Client: My target is DNA-directed RNA polymerase subunit M from Eubacteriales, possibly just one domain of it: MMKVFICPECGSITTVSRRKEIYCHKCGGTRMIPSRLTFSQYSEMDEQQRKDYSESWLYIRNKTRN

My starting nanobody, numbered sequentially along the chain, is: QVQLVESGGGLVQPGGSLRLSCAASGFTLRNYIMSWVRQAPGEGFEWVSSIFPSGIIFDGDSAKGRFTTSRDDAKNTLYLQMSNLQPEDTGVYYCATDSYSSRPWDFDSWGQGTQVTVSS

Predicted starting complex, target first:
């Protein structure tokens, strides 16, 4: 089953077939974490929708951080 | 004048349901990030959920699977459908607007809040 991971620093999104520790190449090694998307939801998104999700995810994470 | 008015709170038994409403006036709710935030007695604020102008919704961990956030653009109203309520959900629930300020917990406007009490 594919899973959707996101970089908490830059918002880069990656899909993986197994749970593994995955590091963001774009941010120089930030550990990626599960997004709130299922693979089905991600697959139905176009490029702009994925960019919007990424930006919104980063924004809300920063807004609600302690 | 910008105004947010929450309603729908009350006393319910554990396992119960409530629907909260947040009626907005003086602005178009759809154009803003709208959030639900709660505060339990003696505690700080806890983020419950947010809905973005695009329609993207994010839920906090405590809300996941039990609460549903939505909006009705025709009524300019934000909703929070809460189910399977438990005593730890007790608190004052606020709606808040956000115009993309990056400061944590810096919301442009807050409602007055509506009390939710879950007790047997």
């Amino acid at each position: 089953m594919m899973k959707v991971f996101i970089c908490p620093e830059c918002g880069s999104i990656t899909t993986v077939s197994r749970r593994k520790e995955i590091y963001c190449h774009k941010c120089g090694g930030t550990r990626m974490i599960p997004s709130r998307l299922t693979f089905s939801q991600y697959s139905e998104m176009d490029e702009q929708q994925r960019k919007d999700y990424s930006e919104s995810w980063l924004y809300i994470r920063n807004k609600t951080r302690n | 004048q910008v105004q947010l008015v929450e309603s729908g709170g009350g006393l319910v038994q554990p396992g119960g349901s409530l629907r909260l409403s947040c009626a907005a006036s003086g602005f178009t709710l759809r154009n803003y990030i709208m959030s639900w935030v709660r505060q339990a007695p003696g505690e700080g604020f806890e983020w419950v959920s947010s809905i973005f102008p695009s329609g993207i919704i994010f839920d906090g961990d405590s809300a996941k699977g039990r609460f549903t956030t939505s909006r009705d653009d025709a009524k300019n109203t934000l909703y929070l459908q809460m189910s399977n309520l438990q005593p730890e959900d007790t608190g004052v629930y606020y709606c808040a607007t956000d115009s993309y300020s990056s400061r944590p917990w810096d919301f442009d406007s807050w409602g007055q809040g509506t009390q939710v009490t879950v007790s047997s």

How does it sit?

Consultant: The structures and binding effects I describe are all computed, not measured. The binder lies along a helical stretch of the target. Its CDR2 residues Phe52, Ile56 and Phe58 cover the target from Asp52 to Ile60, while framework Trp47 meets target Ile60 and Thr64. CDR3 gathers around target Tyr59 and Lys63, with binder Asp98 hydrogen-bonding to the tyrosine and forming a salt bridge with the lysine.

Client: What does Phe107Trp do?

Consultant: It is predicted to strengthen binding, and this variant becomes the reference for comparison. Both rings, in CDR3, rest against target Lys63, and binder Trp105 gains a hydrogen bond to the backbone of target Thr64. The broader indole may cover the lysine's hydrocarbon stem better.

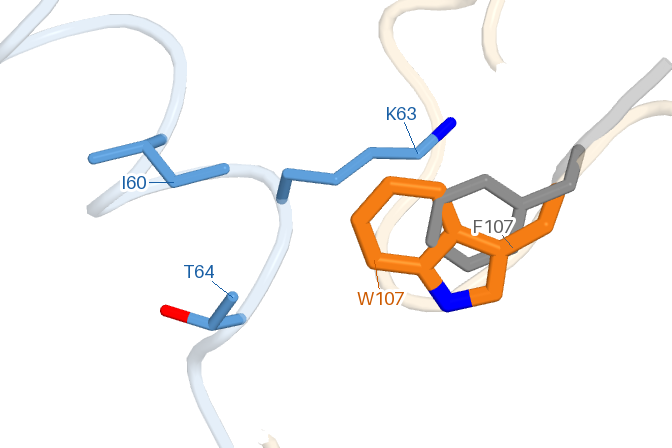
Phe107Trp near target Ile60, Lys63 and Thr64, with the old side chain gray, the new one orange and target residues blue. Dashes in these pictures mark polar contacts in a single prediction; a bond that most other predictions lack is treated as absent in the text.

Client: And Ile56Leu, in CDR2?

Consultant: A predicted gain, so the reference now includes it. Either isomer touches target Tyr53, but binder Asp59 adds a salt bridge with target Arg36. Moving the side chain's branch point may let the loop settle differently.

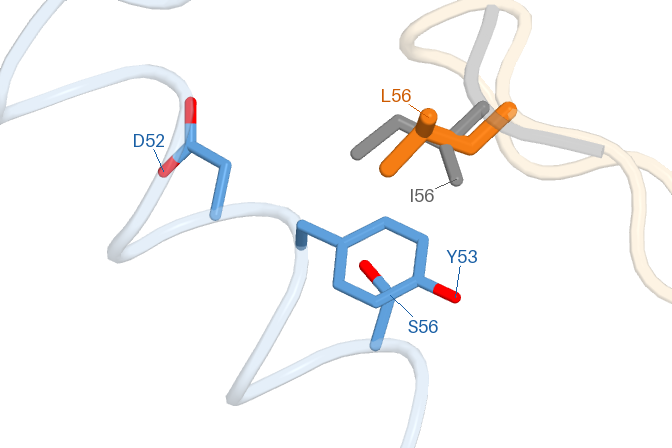
Ile56Leu beside target Asp52, Tyr53 and Ser56.

Client: What about Ile33His, in CDR1?

Consultant: That is predicted to weaken binding. Histidine still meets target Tyr59, but binder Tyr100 loses contact with that ring, and the salt bridge to target Arg36 goes. A compact aliphatic residue may fit here better than a polar ring.

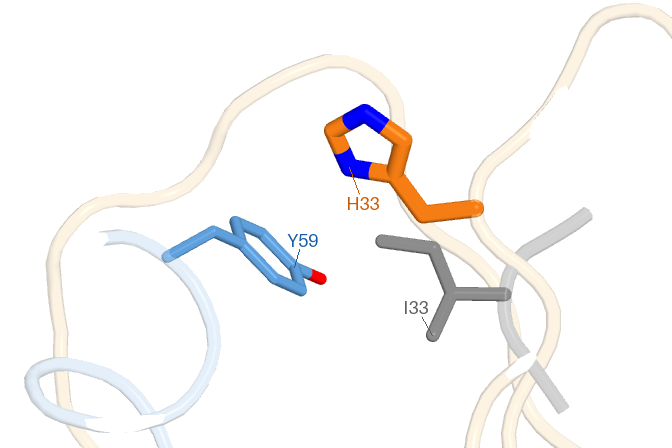
Ile33His beside target Tyr59.

Client: How does Ser101Gln fare?

Consultant: Predicted binding is essentially unchanged, so serine stays. This CDR3 position keeps its backbone hydrogen bonds to target Tyr59 and Lys63, suggesting room for a longer neutral, polar side chain.

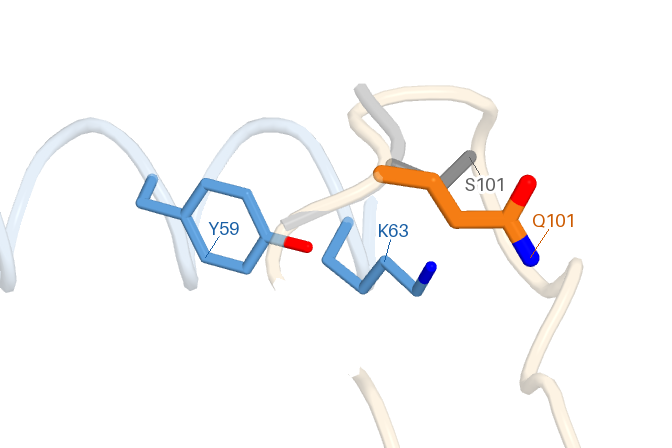
Ser101Gln near target Tyr59 and Lys63.

Client: Ser50Asp?

Consultant: It is predicted to destabilize the complex severely, leaving no reliable binding arrangement. In the reference, this CDR2 serine lies against target Ile60, where burying a carboxylate would probably be costly.

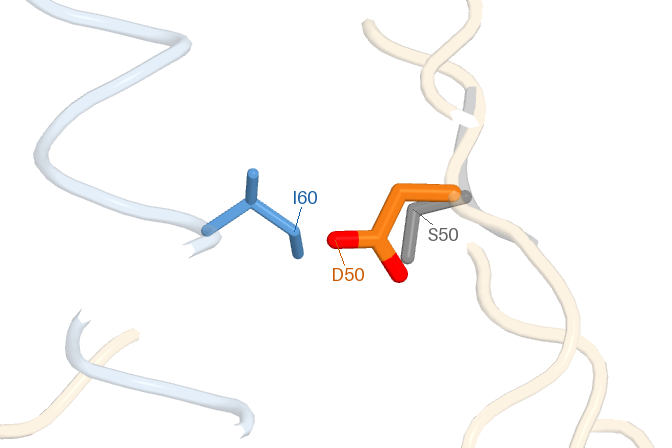
Ser50Asp overlaid on the earlier design's pose, beside target Ile60.

Client: What happens with Tyr100Leu?

Consultant: A large predicted loss, and the binder's placement becomes uncertain. This CDR3 tyrosine leans on target Tyr59, and leucine presumably cannot replace its flat aromatic face.

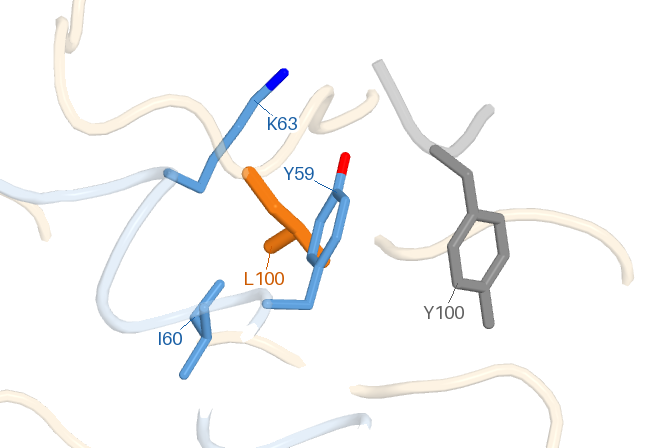
Tyr100Leu overlaid on the earlier design's pose, near target Tyr59, Ile60 and Lys63.

Client: And Ser101Glu?

Consultant: Binding is predicted to weaken. The backbone hydrogen bond to target Tyr59 survives, but the one to Lys63 disappears, as does binder Ser102's bond to target Asn62. Since similarly sized glutamine is tolerated, the charge is the likely problem, even with a lysine nearby.

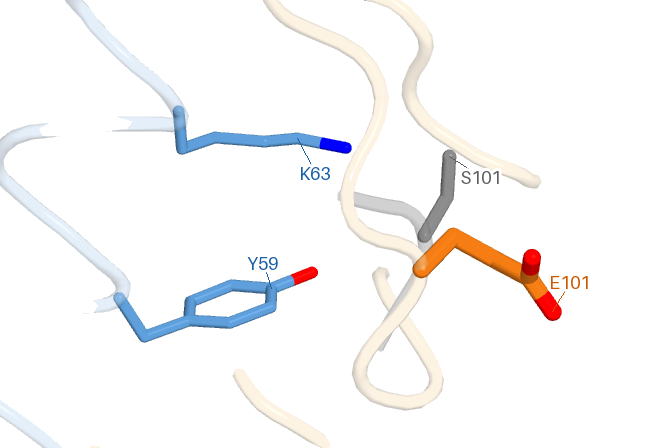
Ser101Glu near target Tyr59 and Lys63.

Client: What does Ile33Phe give?

Consultant: A predicted loss. Phenylalanine reaches beyond target Tyr59 to Ile60 and Lys63, but binder Asp98 no longer nestles against Tyr59. As with histidine, a ring here may crowd its neighbors, so touching more of the target need not help.

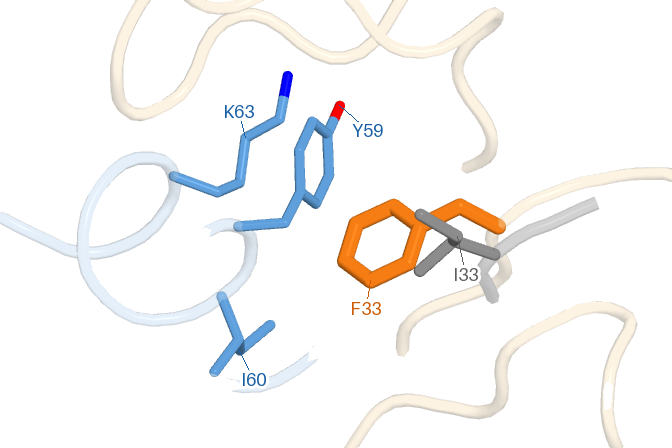
Ile33Phe among target Tyr59, Ile60 and Lys63.

Client: How about Phe58Met + Ser102Glu?

Consultant: Together they are predicted to destabilize the complex. Methionine retains the contacts with target Tyr53, Ser56, Trp57 and Ile60, and glutamate keeps the backbone hydrogen bond to target Asn62. The salt bridge to target Arg36 is lost. Removing the ring or adding the charge could be responsible; the pair cannot tell us which.

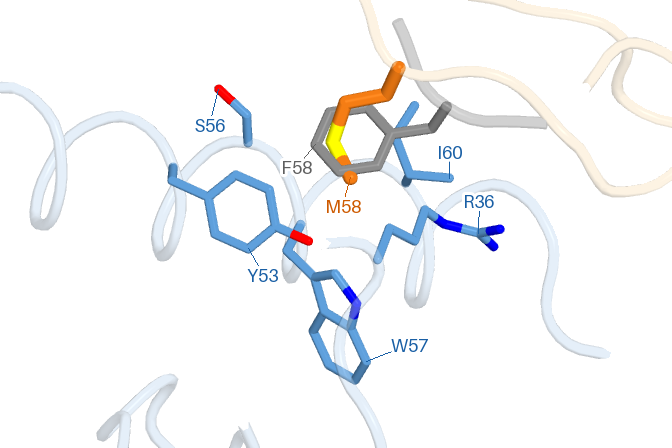
Phe58Met among target Arg36, Tyr53, Ser56, Trp57 and Ile60.

Client: Pro104Tyr, in CDR3?

Consultant: This variant is predicted to weaken binding. Both residues touch target Arg65, while binder Ser50 loses target Ile60 and binder Asp59 loses its salt bridge. The contacts offer no clear explanation, though proline's rigidity may help shape the loop.

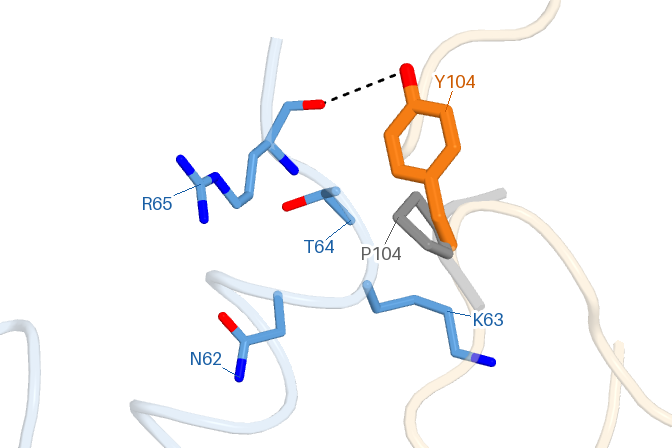
Pro104Tyr near target Asn62, Lys63, Thr64 and Arg65.

Client: What about Ser99Arg + Ser101Asn?

Consultant: The pair is predicted to stabilize the complex, and both enter the reference. Arg99, in CDR3, has no persistent target contact, just like the serine it replaces. Asn101 keeps the backbone hydrogen bond to target Lys63 but not to Tyr59, which now bonds with binder Trp107. Binder Leu56 gains target Asp52, and binder Phe58 gains target Arg36.

Binder Ser102's bond to target Asn62 goes, along with Ser50's close contact and Asp59's salt bridge, so those last two losses alone probably don't explain the earlier setbacks. Neither substitution can be credited separately.

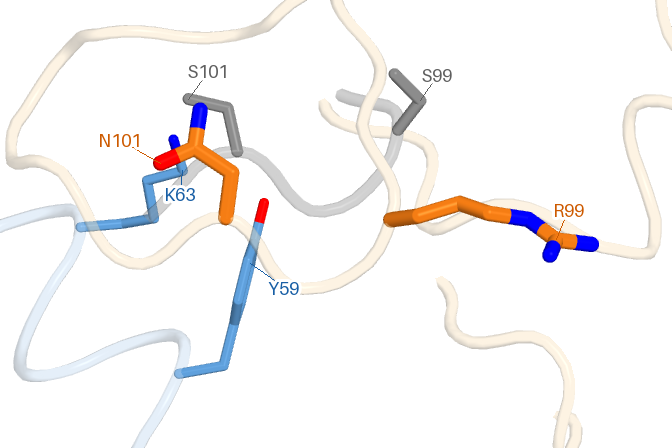
Ser99Arg + Ser101Asn, shown with target Tyr59 and Lys63.

Client: And Phe52Asn?

Consultant: It brings a predicted loss. Asparagine hydrogen-bonds to target Ser56 but gives up the ring's coverage of target Tyr59 and Ile60. Binder Tyr100 also loses Tyr59, and binder Phe58 and Asp59 lose target Arg36. The new polar contact apparently cannot make up for the hydrophobic surface.

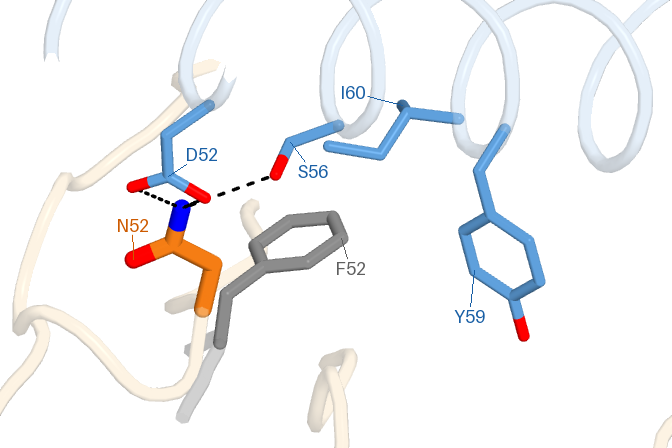
Phe52Asn near target Asp52, Ser56, Tyr59 and Ile60.

Client: What do Ser54Lys + Asp59Tyr do?

Consultant: They are predicted to weaken binding sharply, with no dependable docking. In the reference's CDR2, Ser54 touches target Asp52 and Asp59 makes a backbone hydrogen bond to target Arg36. Lysine near an aspartate looks attractive, but added bulk at either site, or removing the acid near the arginine, may outweigh that.

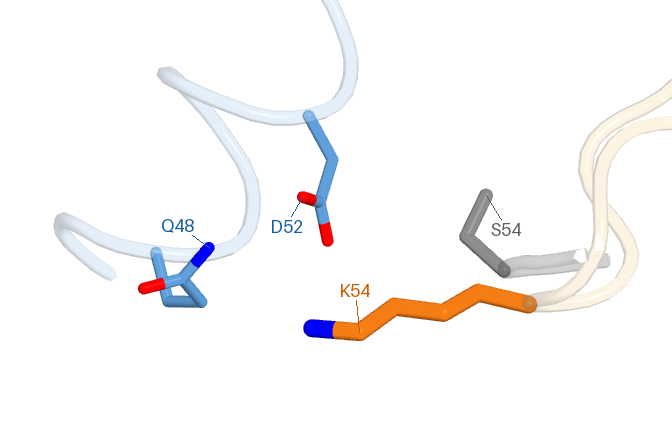
Ser54Lys overlaid on the earlier design's pose, near target Gln48 and Asp52.

Client: Asn101Leu?

Consultant: The predicted loss is large, and the model cannot place the binder with confidence. Asparagine's contact is a backbone hydrogen bond to target Lys63, which leucine could in principle keep. Alongside serine, glutamine and glutamate, this suggests the loop needs a polar but uncharged residue here.

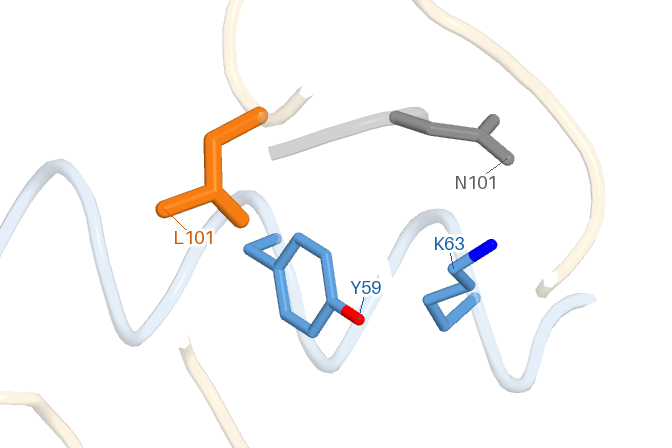
Asn101Leu overlaid on the earlier design's pose, near target Tyr59 and Lys63.

Client: How do Ser50Asn + Leu56Ile fare?

Consultant: They are predicted to destabilize the complex greatly, leaving its geometry unresolved. In the reference, Ser50 only grazes target Ile60, and Leu56 lies against target Asp52 and Tyr53. Isoleucine at 56 allows docking in the starting design, and aspartate at 50 disrupts it, so I suspect limited room at 50, though this pair doesn't isolate it.

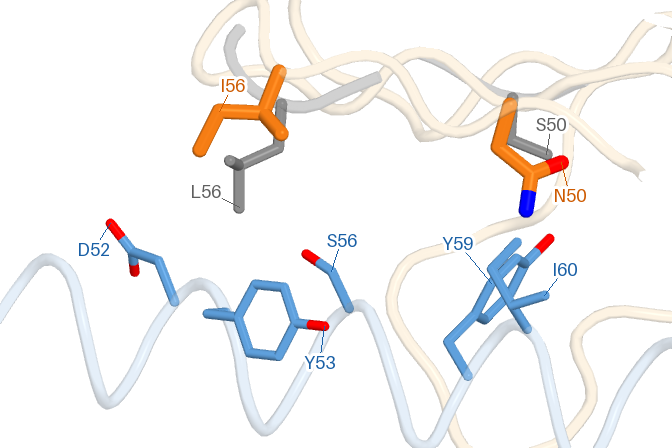
Ser50Asn + Leu56Ile overlaid on the earlier design's pose, with target Asp52, Tyr53, Ser56, Tyr59 and Ile60.

Client: And Phe58Gln?

Consultant: A large predicted loss. Phenylalanine spans target Arg36, Tyr53, Ser56, Trp57 and Ile60, whereas glutamine merely brushes Arg36, Tyr53 and Trp57. The binder shifts, breaking its Tyr100 contact with target Tyr59 and its Asn101 bond to target Lys63. This patch seems to need a hydrophobic partner, consistent with methionine preserving the contacts.

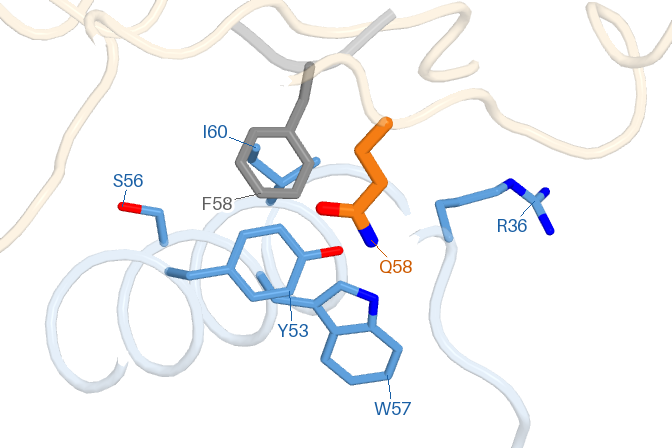
Phe58Gln among target Arg36, Tyr53, Ser56, Trp57 and Ile60.

Client: Which design comes out best overall?

Consultant: The one carrying Ile56Leu + Ser99Arg + Ser101Asn + Phe107Trp. It is predicted to bind far more strongly than the start, although confidence in its interface is only moderate.

Its sequence is: QVQLVESGGGLVQPGGSLRLSCAASGFTLRNYIMSWVRQAPGEGFEWVSSIFPSGLIFDGDSAKGRFTTSRDDAKNTLYLQMSNLQPEDTGVYYCATDRYNSRPWDWDSWGQGTQVTVSS

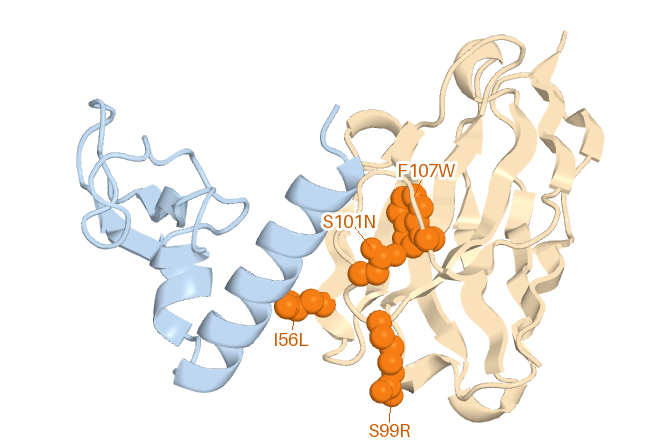
The whole final complex, with the target pale blue, the binder pale orange and the side chains that differ from the start as orange spheres.

Client: So what does this target want from a binder?

Consultant: The predictions favor hydrophobic cover along the target's helix: phenylalanines at binder positions 52 and 58, leucine at 56, and Trp47 over target Ile60 and Thr64. Around target Tyr59, they favor Ile33 and aromatic Tyr100. Target Lys63 is held by the binder's Asp98 salt bridge, Trp107 and backbone hydrogen bonds from CDR3, where position 101 suits a neutral, polar side chain and 104 prefers proline to tyrosine.

They argue against rings at 33, polar amides at 52 or 58, leucine at 100, and glutamate or leucine at 101. Position 50 appears best left as a small, uncharged serine beside target Ile60.